A tryptophan among small and greasy helix residues gives this site its character: a nonpolar patch, with acidic side chains further along and arginines at one edge. The target is a DUF6285 domain-containing protein from Novosphingobium, and the binder is a 74-residue minibinder. Structures and binding effects alike are computed by a structure prediction model judging the interface; nothing here is measured.

Target sequence: MMCDPTMSELLQAVSEWLGDFDNSAGSYERRIARNALEIVRREHALGGEAQARAGERLRMLLGREGAAAELETALATAIREGRIAYHDPRLRDHLRRWALDCLAIDQPHYIHGLKS
Starting design: MSKEELGQLHEEVIAEYEAGKISAAEFYEGLNRIKRELEAAGLSPSALKIYDEARRRLIPAYIVLFDFLEPRRR

Structure prediction before any mutation:
Amino acid sequence: MMCDPTMSELLQAVSEWLGDFDNSAGSYERRIARNALEIVRREHALGGEAQARAGERLRMLLGREGAAAELETALATAIREGRIAYHDPRLRDHLRRWALDCLAIDQPHYIHGLKS
Amino acid sequence: MSKEELGQLHEEVIAEYEAGKISAAEFYEGLNRIKRELEAAGLSPSALKIYDEARRRLIPAYIVLFDFLEPRRR
Repeated sequence: MMCDPTMSELLQAVSEWLGDFDNSAGSYERRIARNALEIVRREHALGGEAQARAGERLRMLLGREGAAAELETALATAIREGRIAYHDPRLRDHLRRWALDCLAIDQPHYIHGLKS
Repeated sequence: MSKEELGQLHEEVIAEYEAGKISAAEFYEGLNRIKRELEAAGLSPSALKIYDEARRRLIPAYIVLFDFLEPRRR
């Protein structure tokens, strides 16, 4: 069953409605709430693919299968135990891509985050 | 300081950290101070919780990217 509009489209509509209530003179609390809704919207739109890409990188880096939470735990253990060096270019590539994917969801335009 | 001014300061703390002008410790403490100032300025408890949760989501990625991967601080 297909939804039309999508959940992401509905969340964007609520976010735009909140923004239309005067973001220059409106309550800072509305801006905080709108920011949170935008984070949810972006996570819904982007999060699945970001997690899939991270899982693939982790499986290759760790040489094992597993659920994402298990792989993240295994990565932390491998670094702590020295099985993966902190300067390993594969680790650094994964961490960079992970961090950028997180920021695309949480703060994609930092100069435009809570500002209008 | 008004809530709007504290919001602008929040963005400035993030920008200063990204530019390498403040340390990770100063970044973390700067955001914590802004949270305290927002509470003192009368931000409601529910809005403060939203602010804090969004803030907590940001910090790990910023630290990894700008402190671990691309350290430029002096």

The tryptophan is the target's W98. The binder's third helix crosses it, with A61 and V64 against W98, F68 against Y86 and L95, and R57 in salt bridges with the acids E43 and D106. At the other end, the loop residues L43 and S44 meet the target's Y28, E29 and I32. Each design below alters the working design, and its changes are kept only if binding is predicted to improve.

The first design is Q8E/Y51W/P60F. Q8, in helix 1, has no steady contact; Y51, in helix 3, packs on the target's I32; P60, further along that helix, meets W98 only lightly. For this variant, the interface with the target is predicted to bind worse. W51 still packs on I32, F60 still makes only light contact, and V64 and L65 even gain contact with A99. The contacts do not explain the decline.

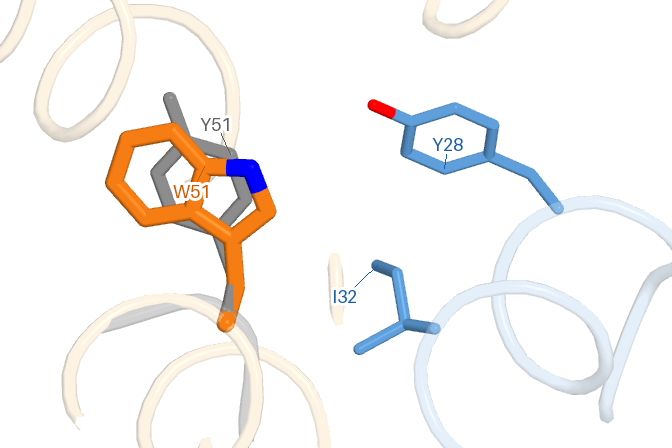
Y51W beside the target's Y28 and I32, with the old side chain in gray, the new one in orange and the target's residues in blue. Each close-up shows one of several predicted models, with close polar atoms joined by dashes; only those that persist from model to model count as bonds in the text.

E11T/Y62L/F68D changes helix 1 at E11, which lies against the target's K115, and helix 3 at Y62, on L103, and F68, on Y86 and L95. Predicted affinity: a large decline from the working design. T11 hydrogen-bonds to R31 and D68 forms salt bridges with R92 and R96, but L62 has no steady contact. Probably the new charge pairing does not repay the lost aromatic packing, though the three changes cannot be separated.

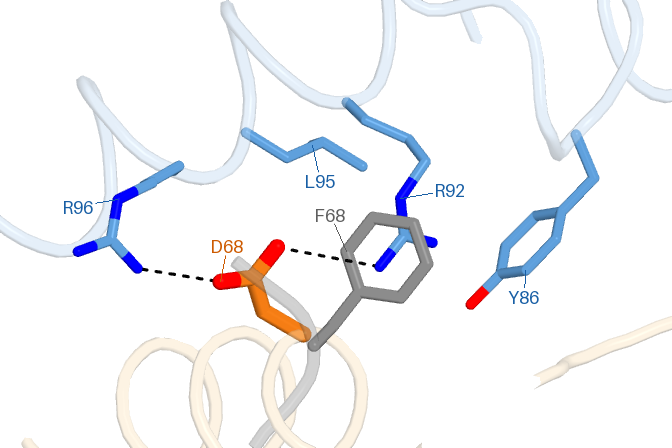
F68D near the target's Y86, R92, L95 and R96.

A61G/L69F works within helix 3. A61 packs on the target's W98, A99 and L103; L69 packs on R92, L95 and R96, and its backbone hydrogen-bonds to R92. The computed affinity after these changes stands far below that of the working design. F69 keeps its packing but loses the backbone hydrogen bond, while G61 only grazes A99 and L103. Glycine's lack of a side chain may be part of the cost.

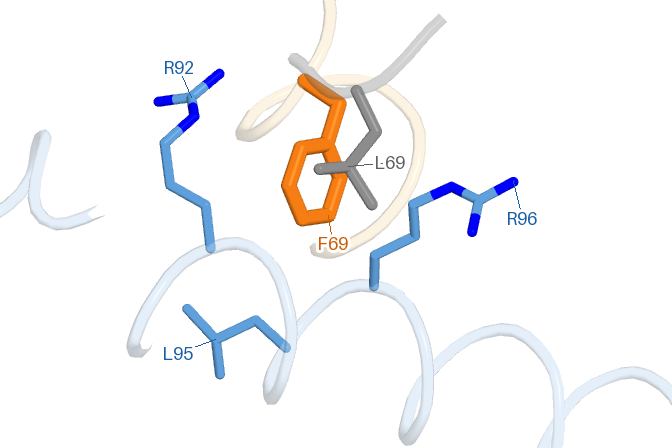
L69F near the target's R92, L95 and R96.

K3R/L38I/F68L touches all three helices. K3 packs on the target's Y28, L38 brushes the same tyrosine, and F68 holds Y86 and L95. After these changes, the predicted affinity for the target is much lower. R3 and I38 contact Y28 much as before, but L68 loses its side-chain packing and keeps only a backbone hydrogen bond to Y86. L43 also leaves I32. Losing the aromatic ring at 68 is a plausible reason.

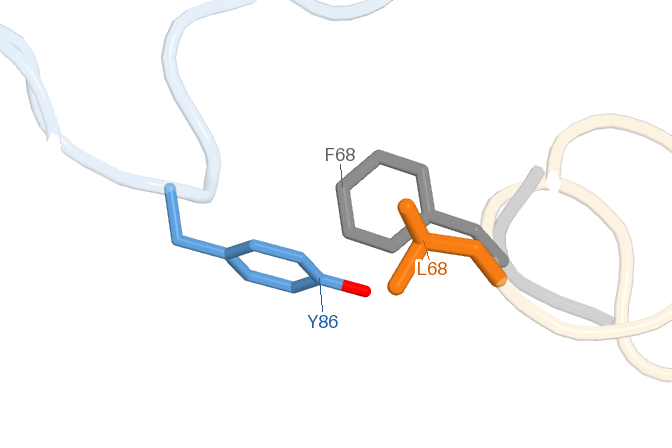
F68L beside the target's Y86.

E18Y/A54K pairs a helix 1 residue that packs on the target's Y110 with a small helix 3 residue lightly touching N35 and I39. It is this variant whose binding is assessed next, and that binding is predicted to be far weaker than the working design's. Neither new side chain is placed with confidence, so the contacts cannot say why.

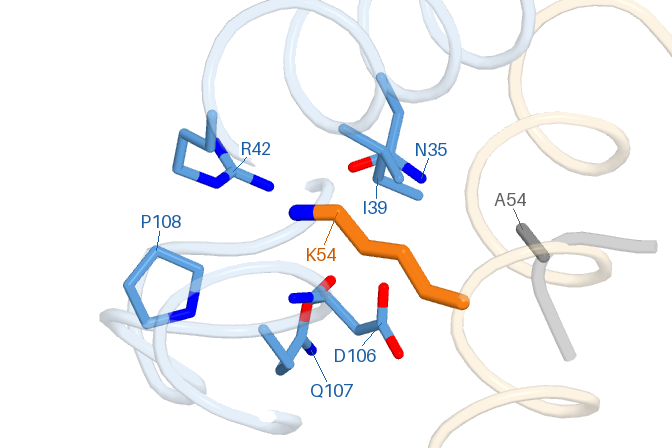
A54K near the target's N35, I39, R42, D106, Q107 and P108.

In E11P/G42A/L65K, E11 lies against the target's K115, G42 in the loop skims E29, and L65 in helix 3 packs on R96. For this variant, the interface is predicted to bind much worse. P11 and A42 have no steady contact, and K65 lies loosely among A99, L100, L103, Y110 and L114. The E70 salt bridge with R96 also disappears. Lysine's charge probably suits those mostly nonpolar neighbors poorly, but proline within a helix could also do harm.

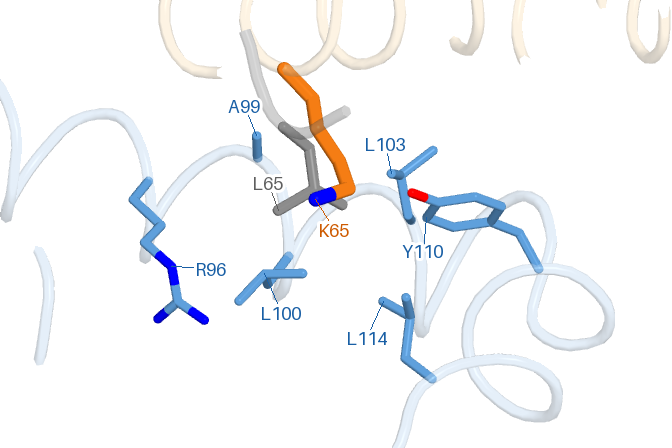
L65K near the target's R96, A99, L100, L103, Y110 and L114.

F68Y/L69A changes adjacent residues near the end of helix 3. F68 packs on the target's Y86 and L95; L69 packs on R92, L95 and R96, with its backbone hydrogen-bonded to R92. Predicted affinity: a clear improvement over the working design. Y68 keeps its old contacts, adds L91 and R92, and its side chain hydrogen-bonds to the backbone of Y86. A69 retains only R96. Tyrosine's added hydroxyl is a likely contributor, though the pair is untested separately. Both changes are carried forward.

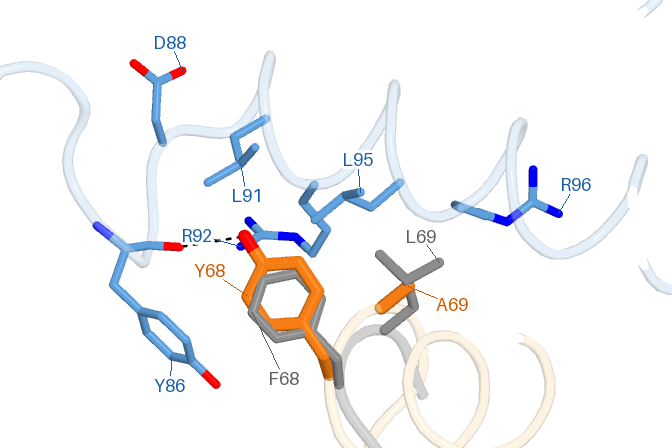
F68Y/L69A near the target's Y86, D88, L91, R92, L95 and R96.

S44R/S46D/R73A starts from that new working design. S44 packs on the target's F21 and hydrogen-bonds to E29 through both side chain and backbone; S46, at the start of helix 3, packs on W17; R73, in the tail, touches nothing steadily. The computed affinity stands below that of the working design. R44 only packs on E29, D46 loses W17, and K49 loses its salt bridge with E16. A charged aspartate is probably a poor partner for tryptophan.

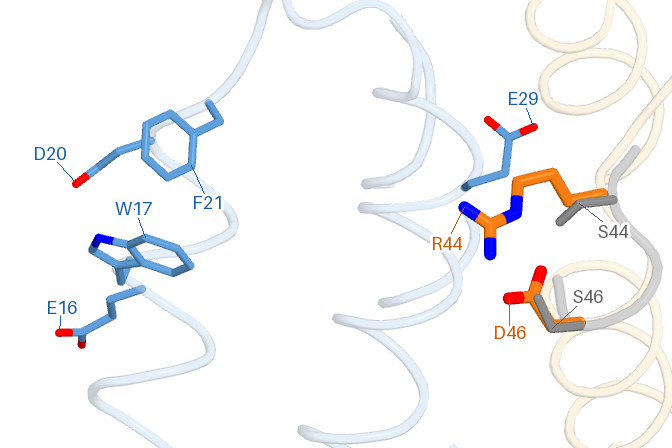
S44R/S46D near the target's E16, W17, D20, F21 and E29.

K35E/L43M combines a helix 2 residue without steady contact and the loop leucine that packs on the target's Y28, E29 and I32. After these changes, the predicted affinity is about the same, so neither is kept. M43 holds Y28 and E29 but releases I32, while K3 gains a salt bridge with E29. That gain may offset the loss.

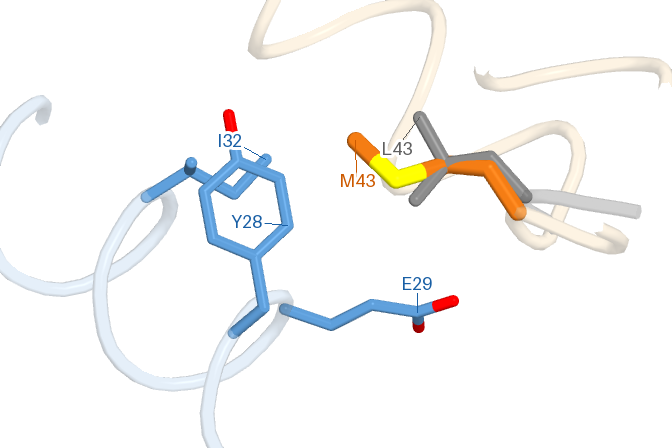
L43M near the target's Y28, E29 and I32.

E18N/L43A/Y68F alters E18, now on the target's Y110 and L114; L43, on Y28, E29 and I32; and Y68, with its packing and its hydrogen bond to the Y86 backbone. It is this variant whose binding is assessed here, and that binding is predicted to be far weaker than the working design's. N18 keeps Y110, A43 barely reaches E29, and F68 loses the side-chain hydrogen bond. Alanine is probably too small to fill leucine's place, but the blame remains shared.

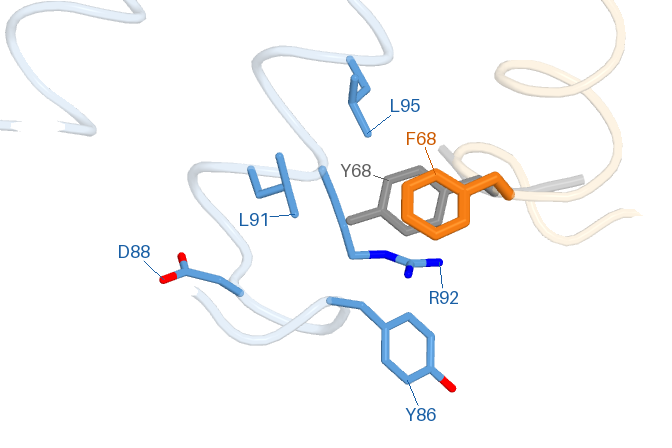
Y68F near the target's Y86, D88, L91, R92 and L95.

In K3A/A54I/R56F, K3 lightly meets the target's Y28, A54 lightly meets L10, N35 and I39, and R56 packs on P5. For this variant, the interface is predicted to bind no differently, and the working design stands. A3 and F56 pack on Y28 and P5, and I54 now packs firmly on N35, A36 and I39. Elsewhere, L43 and Y51 lose I32, and A61 loses W98; gains and losses may balance.

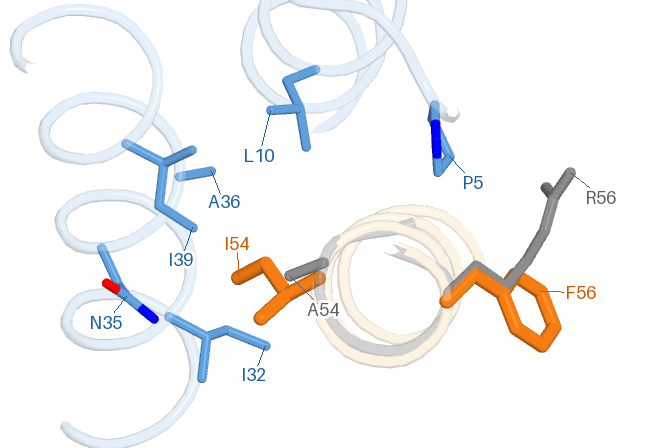
A54I/R56F near the target's P5, L10, I32, N35, A36 and I39.

S46W/R57L/P60N includes the central arginine. R57 forms salt bridges with the target's E43 and D106, hydrogen-bonds to the backbone of P5, and packs on P5, L10 and D106. S46 packs on W17, and P60 grazes W98. Predicted affinity: a large decline from the working design. None of the new side chains has a trustworthy placement. Leucine cannot supply arginine's positive charge, a likely but unisolated cause.

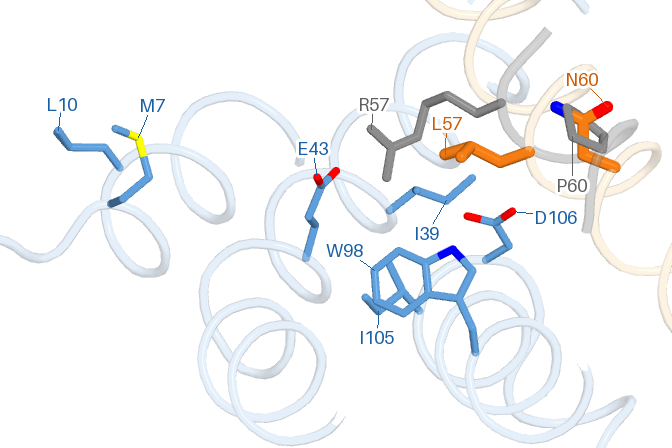
R57L/P60N near the target's M7, L10, I39, E43, W98, I105 and D106.

L38M/E53D/A69N replaces L38, on the target's Y28; E53, on P5 and E9; and A69, on R96. The computed affinity after these changes stands below that of the working design. M38 keeps Y28, D53 keeps only P5, and N69 trades its packing for a backbone hydrogen bond to R92. K49 also loses its salt bridge with E16. Aspartate's shorter side chain may explain the lost contact with E9, but not necessarily the whole decline.

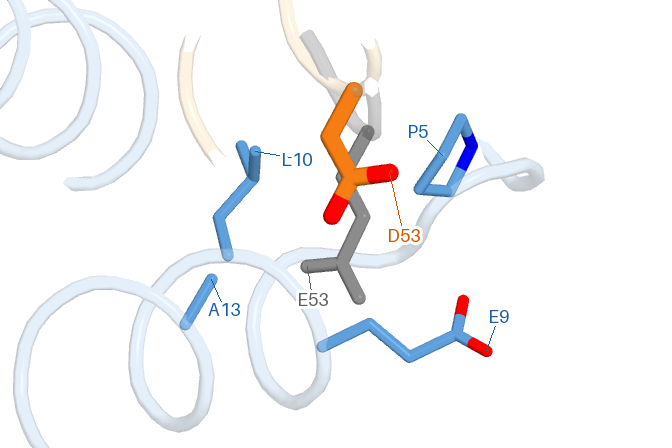
E53D near the target's P5, E9, L10 and A13.

L43H/P60M returns to the loop leucine on the target's Y28, E29 and I32, and to the proline skimming W98. After these changes, the predicted affinity is much lower. H43 retains Y28 and E29 and adds a hydrogen bond to E29, but loses I32; M60 still only skims W98, which A61 no longer contacts. Histidine's polarity may suit this greasy spot less well than leucine does.

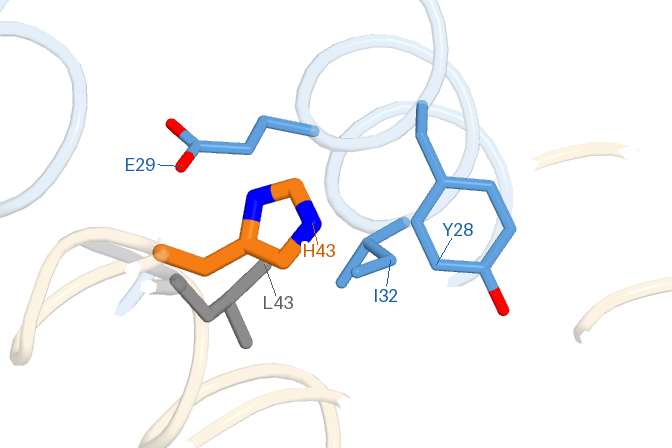
L43H near the target's Y28, E29 and I32.

V64N/Y68F changes two helix 3 residues: V64, on the target's L95 and W98, and Y68, on Y86, L91, R92 and L95. It is this variant whose binding is assessed here, and that binding is predicted to be far weaker than the working design's. F68 keeps its packing but not its side-chain hydrogen bond to Y86. N64 only grazes A99, and A61 loses W98 and A99. A polar amide probably fits poorly in this nonpolar patch.

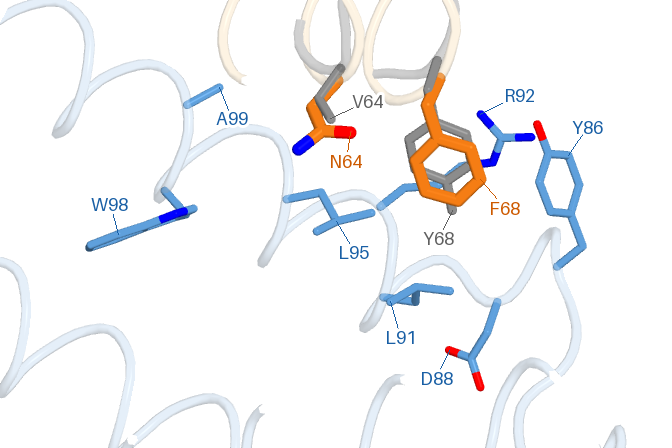
V64N/Y68F near the target's Y86, D88, L91, R92, L95, W98 and A99.

A47G/E53L/A54I lies wholly in helix 3. A47 packs on the target's E29, E53 on P5 and E9, and A54 lightly meets L10, N35 and I39. For this variant, the interface is predicted to bind better, by a clear margin. G47 keeps only light contacts, L53 adds L10, and I54 packs on N35, A36 and I39. K3 also gains a salt bridge with E29. The larger nonpolar side chains probably help, but no single change earns the credit. All three are carried forward.

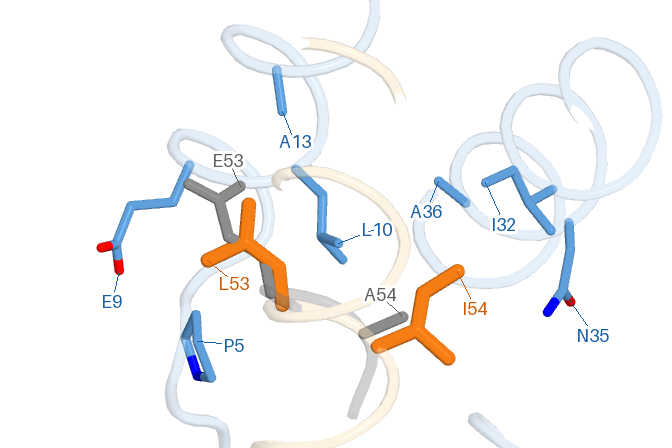
E53L/A54I near the target's P5, E9, L10, A13, I32, N35 and A36.

E18M/V64T alters E18, on the target's Y110, and V64, now on L95, W98 and A99. Predicted affinity: no real departure from the working design, so neither change is kept. M18 adds L114, while T64 loses W98 but holds L95 and A99. Threonine's similar size to valine may make it tolerable here.

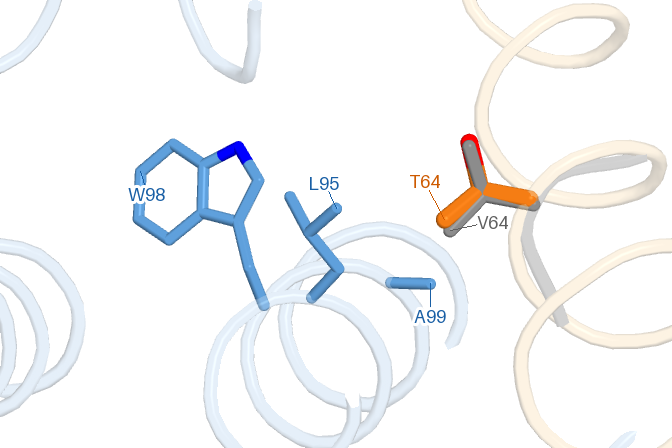
V64T near the target's L95, W98 and A99.

I14T/Y62L/R74Q changes I14, which grazes the target's Q107 from helix 1; Y62, on L103, Q107 and Y110; and R74, a tail residue without steady contact. The computed affinity stands far below that of the working design. T14 and Q74 have no steady contact, and L62 keeps only L103. The loss of tyrosine's aromatic ring is a plausible cause.

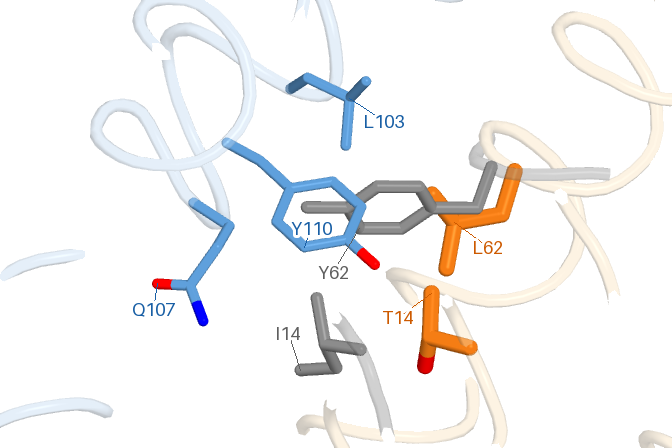
Y62L/I14T near the target's L103, Q107 and Y110.

I14T/E18M/V64T joins I14, which grazes Q107, to the pair E18, on Y110, and V64, on L95, W98 and A99. After these changes, the predicted affinity is lower. T14 grazes Y110 instead, M18 keeps Y110, and T64 again loses W98. Since the same E18M/V64T pair without I14T is predicted to be level, I14T appears to bring the cost in this setting, perhaps because threonine is less greasy.

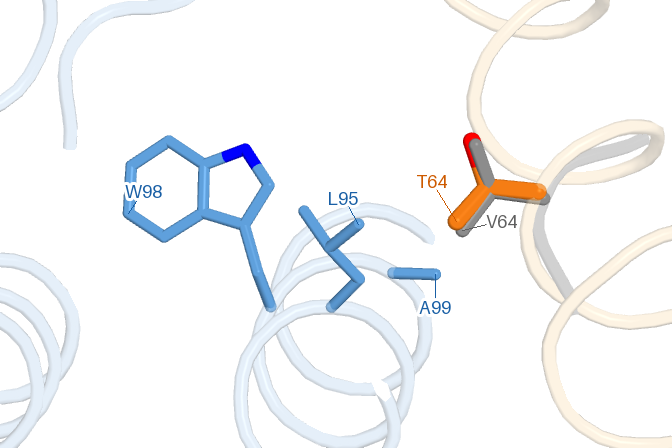
V64T near the target's L95, W98 and A99.

The best design overall is therefore the start with A47G, E53L, A54I, F68Y and L69A, predicted to bind better than the start.

Final design: MSKEELGQLHEEVIAEYEAGKISAAEFYEGLNRIKRELEAAGLSPSGLKIYDLIRRRLIPAYIVLFDYAEPRRR

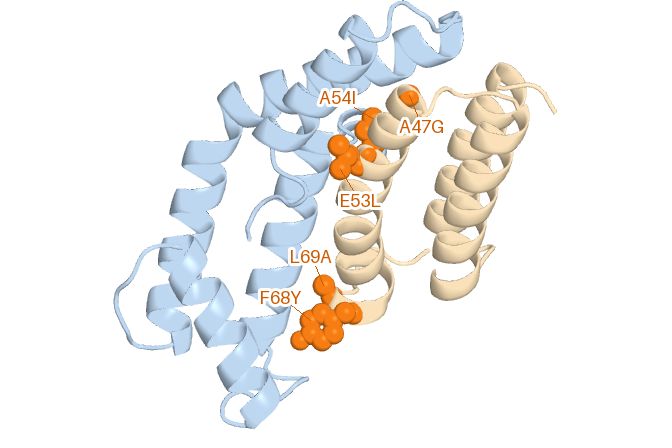
The whole final complex, target in pale blue and binder in pale orange, with the side chains that differ from the start as orange spheres.

What the predictions favor is a third helix that is mostly nonpolar, with polar groups only where they have partners. Position 68 wants an aromatic side chain, preferably tyrosine, against Y86 and L95; leucine and aspartate there, and a return to phenylalanine, all appear in much weaker designs. Position 62 also favors tyrosine, since both designs with leucine fall far. Position 64 wants a compact side chain: valine serves, threonine is tolerated, and asparagine appears in a poor design. At 61, alanine is the safer choice than glycine.

Further along, leucine at 53 and isoleucine at 54 suit the ground around P5, L10, N35 and I39, although they improved the design only together with A47G. Arginine at 57 should stay, to answer the acids E43 and D106. In the loop, position 43 wants a flexible nonpolar side chain: leucine or methionine, rather than alanine or histidine. Serines at 44 and 46 are worth keeping near E29 and W17.

The main things to avoid are charge or polarity set into the nonpolar patch and lost aromatic rings at 62 and 68. Most changes were tried in company, so these lessons are leanings to test, not rules.